User: How does the starting design, a 92-residue minibinder, sit on the autoinducer 2-degrading protein LsrG from Alphaproteobacteria?

Target: MFVVTVEVVLKEDVIEELRSAFLAMDKASAEEAGCIKYVSSADVHDPRIIRIYEEWESMDALTLHFKTPHMTEFQKVFASVEASSMQAKVYEISRELPFPN

Starting binder: SVEELIEMIEQLEKELEEQFEQEMKQIEEEMEEKAKKIMASKGGGDEEMTEEIREELQMEMIRKRLYYWQNFFADMNIVRALKKKVKKKKKQ

Here is the predicted structure of the unmutated complex.
Amino acid sequence: MFVVTVEVVLKEDVIEELRSAFLAMDKASAEEAGCIKYVSSADVHDPRIIRIYEEWESMDALTLHFKTPHMTEFQKVFASVEASSMQAKVYEISRELPFPN
Amino acid sequence: SVEELIEMIEQLEKELEEQFEQEMKQIEEEMEEKAKKIMASKGGGDEEMTEEIREELQMEMIRKRLYYWQNFFADMNIVRALKKKVKKKKKQ
Repeated sequence: MFVVTVEVVLKEDVIEELRSAFLAMDKASAEEAGCIKYVSSADVHDPRIIRIYEEWESMDALTLHFKTPHMTEFQKVFASVEASSMQAKVYEISRELPFPN
Repeated sequence: SVEELIEMIEQLEKELEEQFEQEMKQIEEEMEEKAKKIMASKGGGDEEMTEEIREELQMEMIRKRLYYWQNFFADMNIVRALKKKVKKKKKQ
């Protein structure tokens, strides 16, 4: 299992202008084979901070995700907005530990 | 002139987008060539070791795509800053 985290810090609060692009990307990504979770969120304290949390079953699934047309279109969306930073990380998960309910 | 500055900024934007697309294509080609060389040198050996190497190549591909995307994003912020300066100048 692989986890991807993305953090984008926008210079201005323009999330309304980007909302449809995030919705389209999240929906298309969630429909991919091997996608466990794909969620975009705004930070509760600063709506200029957007985080994307992703879970993938395999490296093959994640590899295909990076080659999709909707990934390319999403990457170009940031060419139209001004941001202070963007960071992405990939983690390989050795195991999921049980958490008490 | 303002018009000349606008044309230069638009050309820079186009060149950066083309460079990003070329980098994505080059990464894909490099990973394919690496995979071919590794498979040829093994001549059909340990299948478990081959799978591990394949996954490492896939991870390398992903990391390179993310790295170049972050650079492209930073470059496009420069283009946007230049567009703002020219827009302000045109209103004067």

Reply: Its second helix lies along the target's Met59, Phe66, Phe78 and Met86, with salt bridges to target Asp60 and Glu82 at either end. Its first helix reaches target Lys67, Gln75 and Lys76. All structures and binding outcomes here are computed estimates, and none has been measured.

User: Binder Arg65 packs against target Phe66 and hydrogen-bonds to its backbone. Would R65E help or hurt?

Reply: Hurt, by prediction. No reliable pose emerges, perhaps because glutamate cannot donate that hydrogen bond.

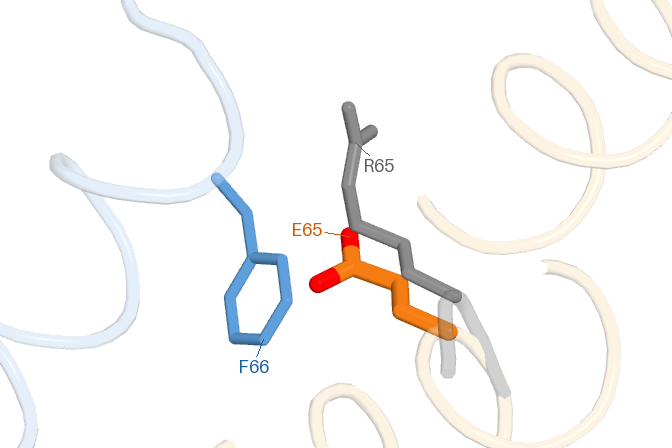
R65E beside target Phe66, with the old side chain gray, the new one orange and target residues blue. Throughout, dashed lines are the polar contacts of just the one model drawn; the text follows the consensus of the predictions, so the two can differ.

User: What would you expect from E21D, M59E, I62L and F72Y together? The original residues meet target Lys76, Met59, Leu62 and Phe66, and, faintly, Gln75.

Reply: Expect weaker binding, likely. The placement is uncertain, and no single mutation can be blamed.

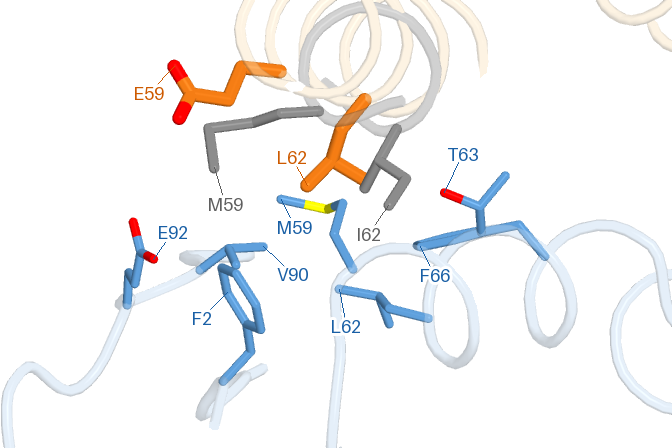
I62L and M59E near target Met59, Leu62 and Phe66.

User: Binder Met61 rests on target Thr63. Would M61F hurt the grip?

Reply: No, it should improve it, according to the predictions. The broad ring covers target Thr63, Phe66 and Lys67, probably burying more surface, and binder Arg65 gains a hydrogen bond to target Gln75. This becomes the baseline, on which the next variant is built.

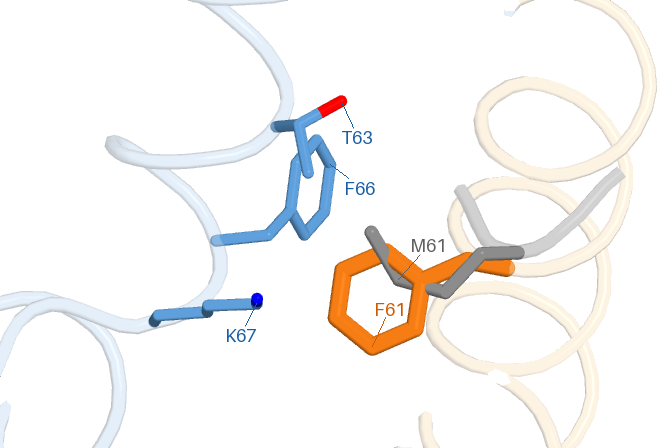
M61F with target Thr63, Phe66 and Lys67.

User: Binder Gln58 touches target Met59 and Thr63 and hydrogen-bonds to Asp60. Is Q58E stronger or weaker?

Reply: Weaker, as modelled. Glutamate still fits, but likely trades that hydrogen bond for repulsion from target Asp60.

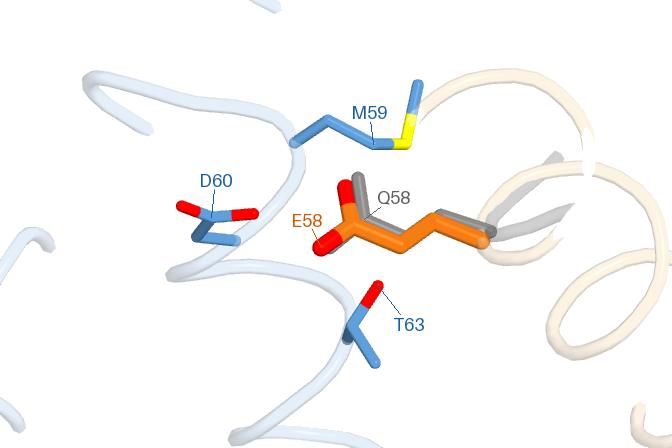
Q58E with target Met59, Asp60 and Thr63.

User: Which direction does binding move with E17V, N77D and A81S? Binder Glu17 has no lasting contact, Asn77 hydrogen-bonds to target Ala83's backbone, and Ala81 grazes target Glu82.

Reply: Upward, in the prediction. Binder Asp77 forms a salt bridge with target Lys11, while Val17 and Ser81 only brush the target. The new charge pair may outweigh binder Lys84's lost bridge to target Glu12, though its effect isn't isolated. All three are kept.

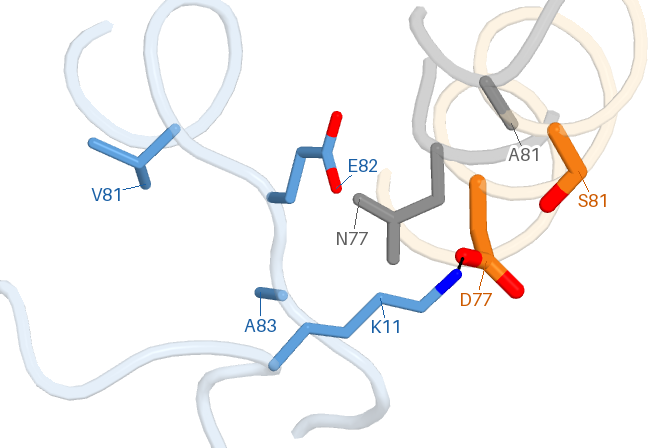
N77D and A81S near target Lys11, Glu82 and Ala83.

User: Is binding better with Q58E, F73Y, M76E and R80V? Binder Gln58 bonds to target Asp60, Phe73 lies against target Phe78 and Met86, and Met76 and Arg80 meet target Ala79.

Reply: No, it is predicted to be far worse, with no dependable pose. Adding polar groups to nonpolar contacts may compound the repulsion seen with Q58E.

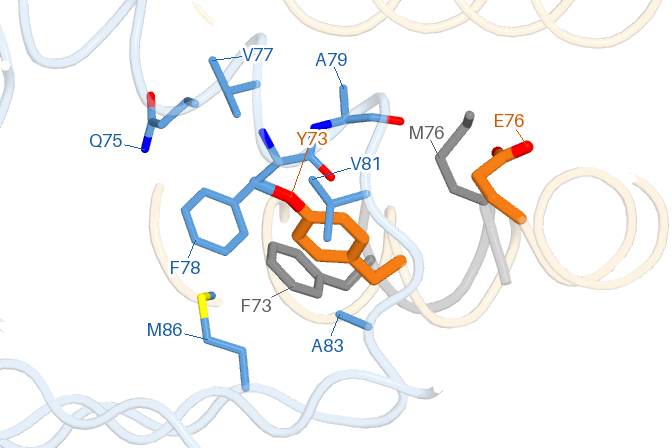
F73Y and M76E near target Phe78, Ala79 and Met86.

User: Binder Glu28 lies against target Lys67. Would E28N help or hurt?

Reply: Help, computationally. Asparagine only skims target Phe66 and Lys67, but binder Glu32 now pairs with that lysine, and binder Arg65 bonds to target Thr72. The benefit may be indirect. E28N joins the baseline.

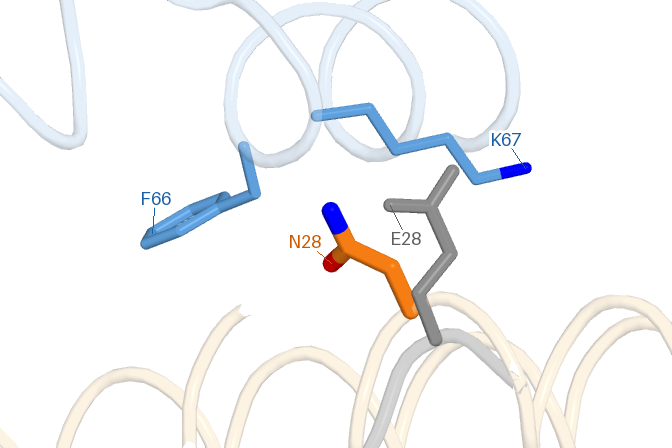
E28N beside target Phe66 and Lys67.

User: What would you expect from Q58E on this baseline, where binder Gln58 still bonds to target Asp60?

Reply: Expect much weaker binding, likely. The two acids again sit close, and the contact with target Thr63 disappears. Small gains elsewhere apparently cannot compensate.

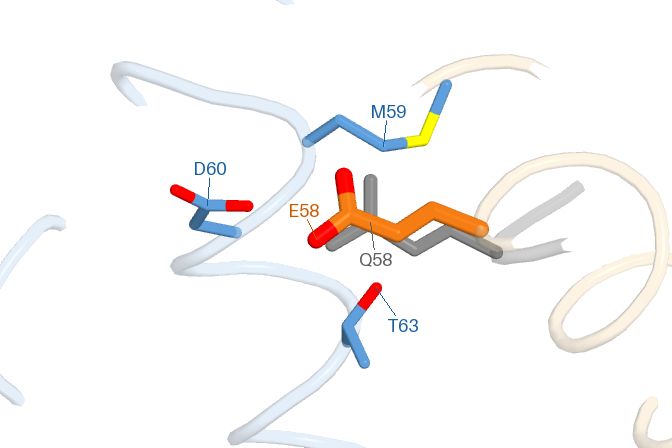
Q58E near target Met59, Asp60 and Thr63.

User: Binder Arg54 forms a salt bridge with target Asp60. Would R54F hurt the grip?

Reply: Yes, it is predicted to weaken it. The ring hardly reaches target Asp60, which probably needs a positive partner.

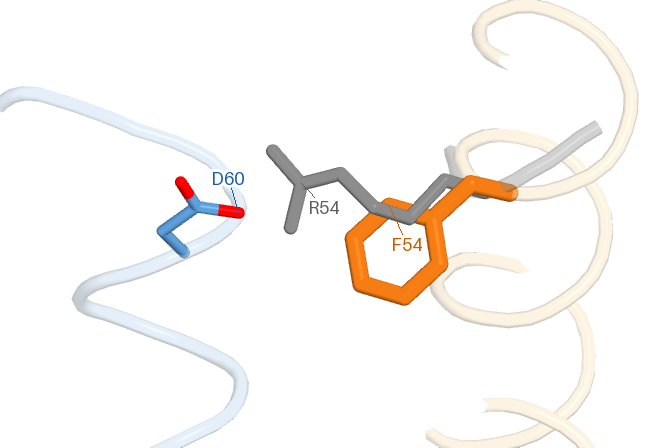
R54F beside target Asp60.

User: Stronger or weaker with M59I and F73I? Binder Met59 touches the target's own Met59, and binder Phe73 spans target Val8, Phe78 and Ser84 through Met86.

Reply: Stronger, as computed. Binder Ile59 keeps its partner, and Ile73 settles on target Phe78 and Ala79, although binder Asp77 loses its salt bridge. Compact, branched side chains may fit better, but the credit can't be divided. Both carry forward.

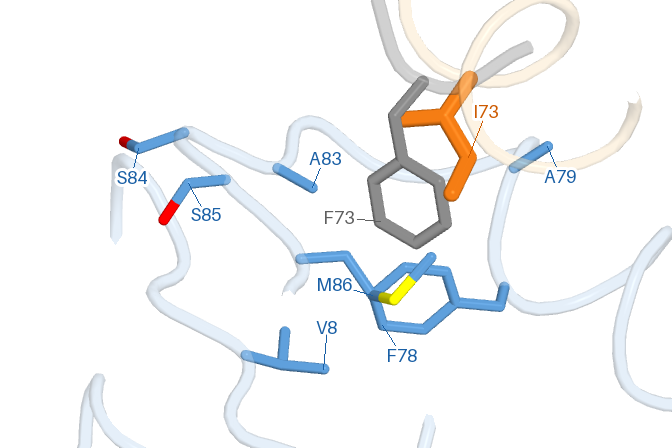
F73I near target Phe78, Ala79 and Met86.

User: Binder Trp69 nestles among target Phe74, Gln75, Phe78 and Met86, bonding to Gln75's backbone. Which direction does binding move with W69K?

Reply: Sharply downward, by prediction. Lysine retains only target Phe78 and Met86. A thin, charged chain is probably a poor substitute for a broad ring in this greasy hollow.

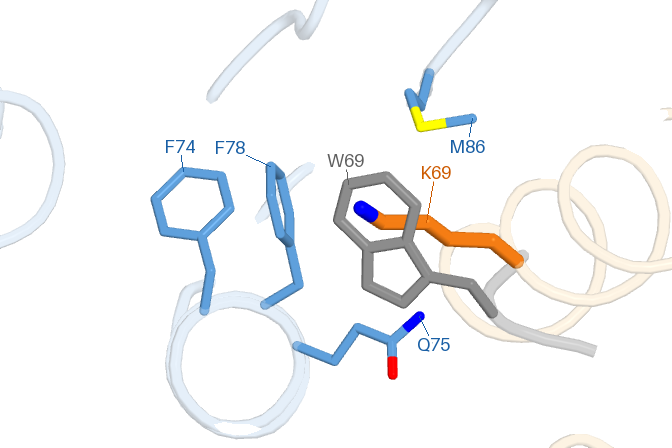
W69K with target Phe74, Gln75, Phe78 and Met86.

User: Binder Phe20 leans on target Gln75 and Lys76, and binder Asn28 grazes target Lys67. Is binding better with F20T and N28D?

Reply: No, worse in the model. Binder Thr20 makes no lasting contact, and Asp28 remains marginal. Losing the ring's packing is the likelier cause, though the two aren't separated.

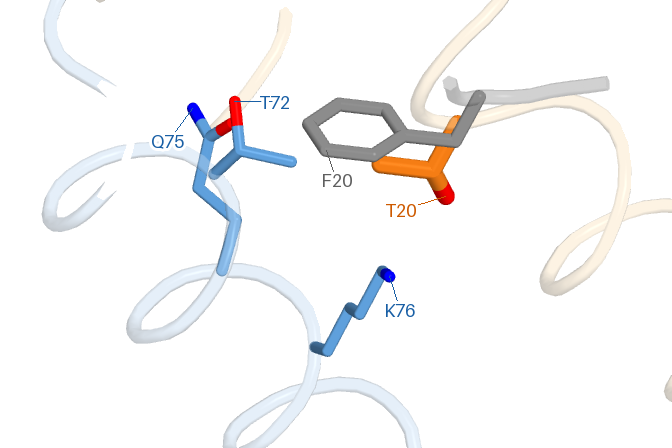
F20T near target Thr72, Gln75 and Lys76.

User: Binder Arg65 now hydrogen-bonds to target Thr72, Gln75 and the Phe66 backbone. Would R65H help or hurt?

Reply: Hurt, the predictions say. Histidine still touches target Phe66 but makes none of those bonds, presumably lacking arginine's reach.

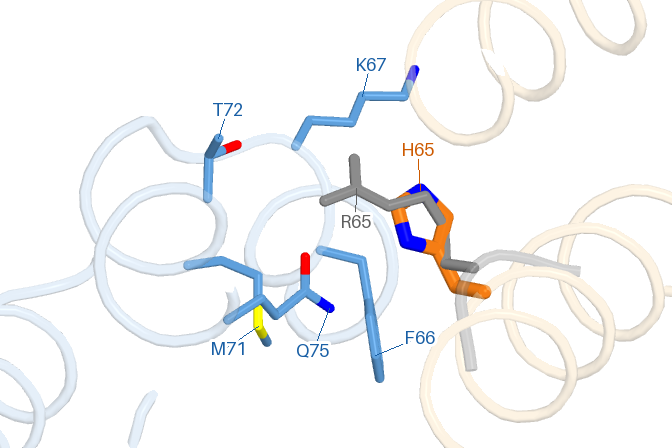
R65H near target Phe66, Thr72 and Gln75.

User: What would you expect from R65S, R80Y and K84H? Binder Arg65 has those same bonds, Arg80 bonds to the target backbone from Ala79 to Val81, and Lys84 pairs with target Glu12 and Glu82.

Reply: Expect far weaker binding, likely. Binder Ser65 merely touches target Phe66, Tyr80 rests on target Lys11 and Val81, and His84 has no steady partner. Shedding these polar links together plausibly explains the drop.

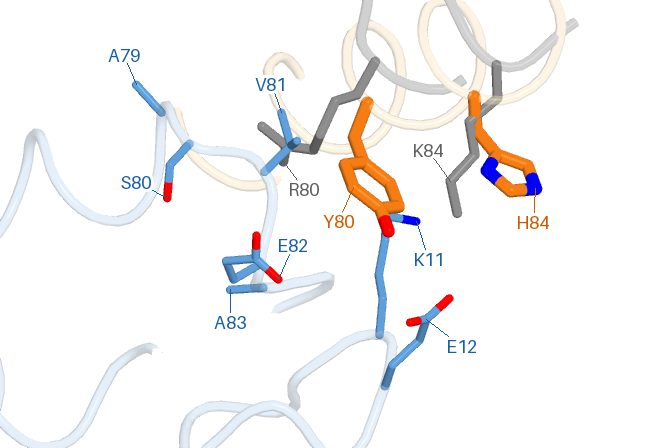
R80Y and K84H near target Lys11, Glu12, Val81 and Glu82.

User: Would E21W, L66W and W69N hurt the grip? Binder Glu21 pairs with target Lys76, Leu66 touches target Phe66, and Trp69 fills its hollow.

Reply: Yes, modelled binding weakens greatly. Binder Trp21 lies on target Thr72 and Lys76, Trp66 turns toward target Met86 through Ala88, and Asn69 only bonds to target Gln75. The new rings apparently don't make up for the vacated hollow and lost salt bridge.

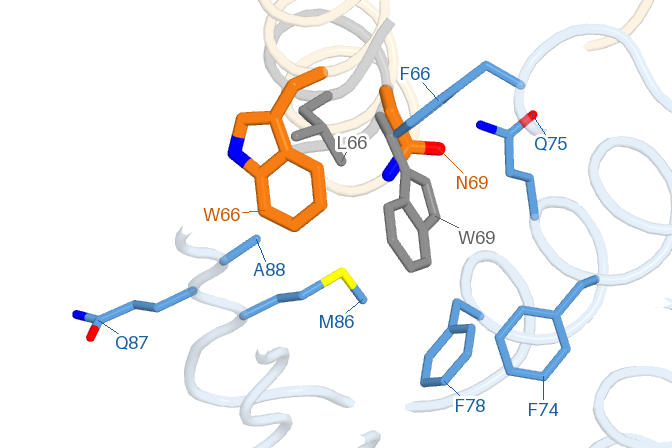
W69N and L66W near target Phe66, Gln75, Phe78 and Met86.

User: Stronger or weaker with M31E, R54K and I62N? Binder Met31 brushes target Lys67, Arg54 pairs with target Asp60, and Ile62 packs against target Leu62 and Phe66.

Reply: Weaker, as predicted. Binder Glu31 and Lys54 form salt bridges with those same partners, and Asn62 bonds to target Thr63, but binder Phe61 loses its packing. A polar residue at position 62 may unsettle that nonpolar patch.

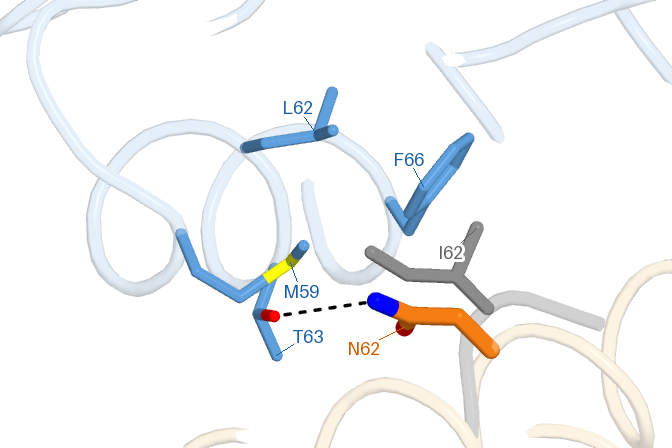
I62N with target Leu62, Thr63 and Phe66.

User: Which direction does binding move with F20T, I62W, I73L and R80L? The current residues meet target Gln75 and Lys76, Leu62 and Phe66, Phe78 and Ala79, and Ala79 through Glu82, respectively.

Reply: Steeply downward, by computation. No convincing pose appears, so contacts cannot identify the cause.

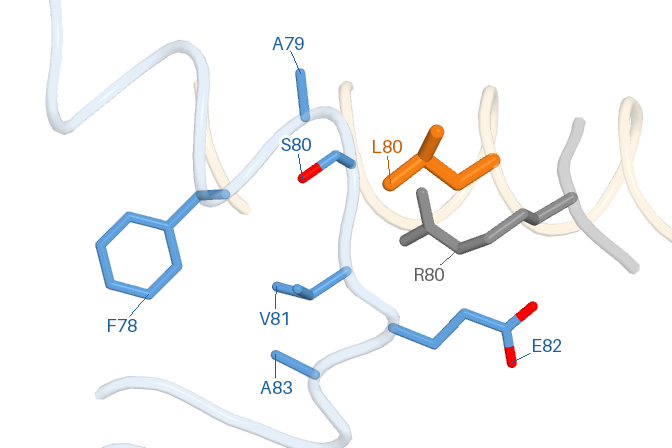
R80L near target Ala79, Ser80 and Val81.

User: Binder Phe61 covers target Thr63, Phe66 and Lys67. Is binding better with F61I?

Reply: No, predicted binding is worse. Isoleucine scarcely reaches target Thr63 and Lys67, and binder Arg65 loses its bond to target Gln75. As with methionine, being nonpolar seems insufficient without the ring.

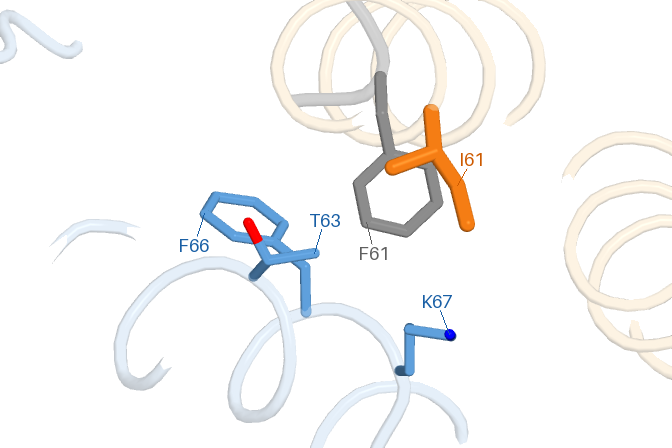
F61I with target Thr63, Phe66 and Lys67.

User: Would M49E, I62V, L66I and R80L help or hurt? Binder Met49 has no steady contact, Ile62 and Leu66 both touch target Phe66, and Arg80 bonds to the target backbone around Ser80.

Reply: Help, in the predictions. Binder Val62 and Ile66 keep target Phe66 and add target Met59 and Ala88, respectively. Binder Leu80 rests on target Ser80 and Val81, Glu49 stays clear, and Asp77 regains its bridge to target Lys11. Better nonpolar fit may offset the lost hydrogen bonds, though no mutation is isolated. All four are kept.

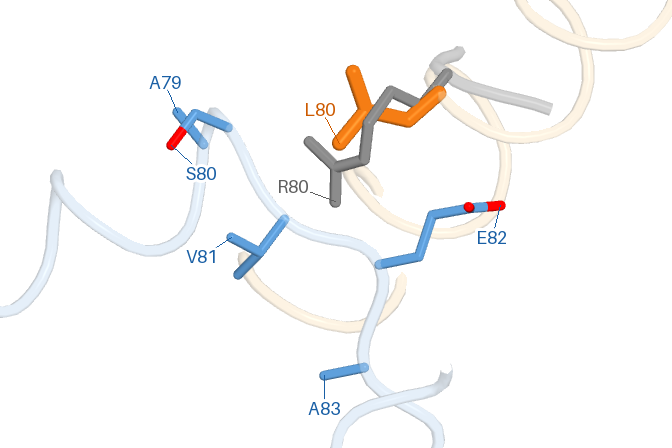
R80L beside target Ser80, Val81 and Glu82.

User: Which design is best overall?

Reply: That last variant, which has a confidently modelled interface and is predicted to bind far better than the start.

Final binder: SVEELIEMIEQLEKELVEQFEQEMKQINEEMEEKAKKIMASKGGGDEEETEEIREELQIEFVRKRIYYWQNFIADMDIVLSLKKKVKKKKKQ

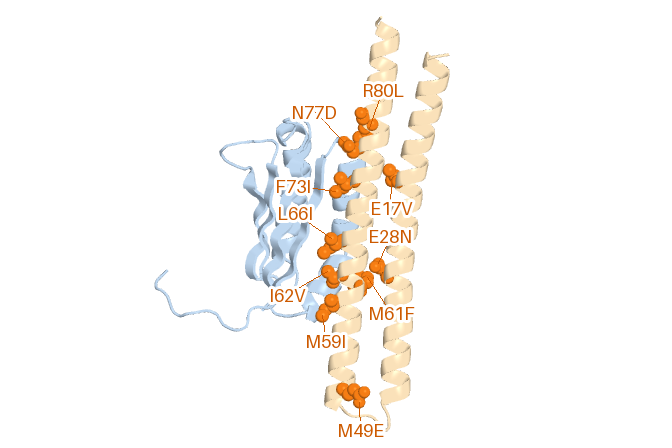
The final complex, with the target pale blue, the binder pale orange and side chains that differ from the start as orange spheres.

User: What does this target want from a binder?

Reply: The predictions favor a nonpolar helix face with well-placed polar links. Single mutations give the clearest evidence for binder Trp69 in the hollow by target Phe78 and Met86, Phe61 over target Thr63 and Phe66, and Arg65 donating hydrogen bonds between them. Target Asp60 is best met by a positive residue at binder position 54 and neutral glutamine at 58. At the edge, asparagine outperforms glutamate at binder position 28.

Combined mutations suggest, less firmly, compact branched side chains at binder positions 59, 62, 66 and 73, and a ring at 20. They also support binder Asp77 facing target Lys11, and Lys84 facing target Glu12 and Glu82. Binder position 80 can take leucine, at least alongside its companion mutations.

On the binder, the predictions argue against an acid at 58, replacing Arg65, shrinking the rings at 61 or 69, and putting polar groups into the nonpolar contacts.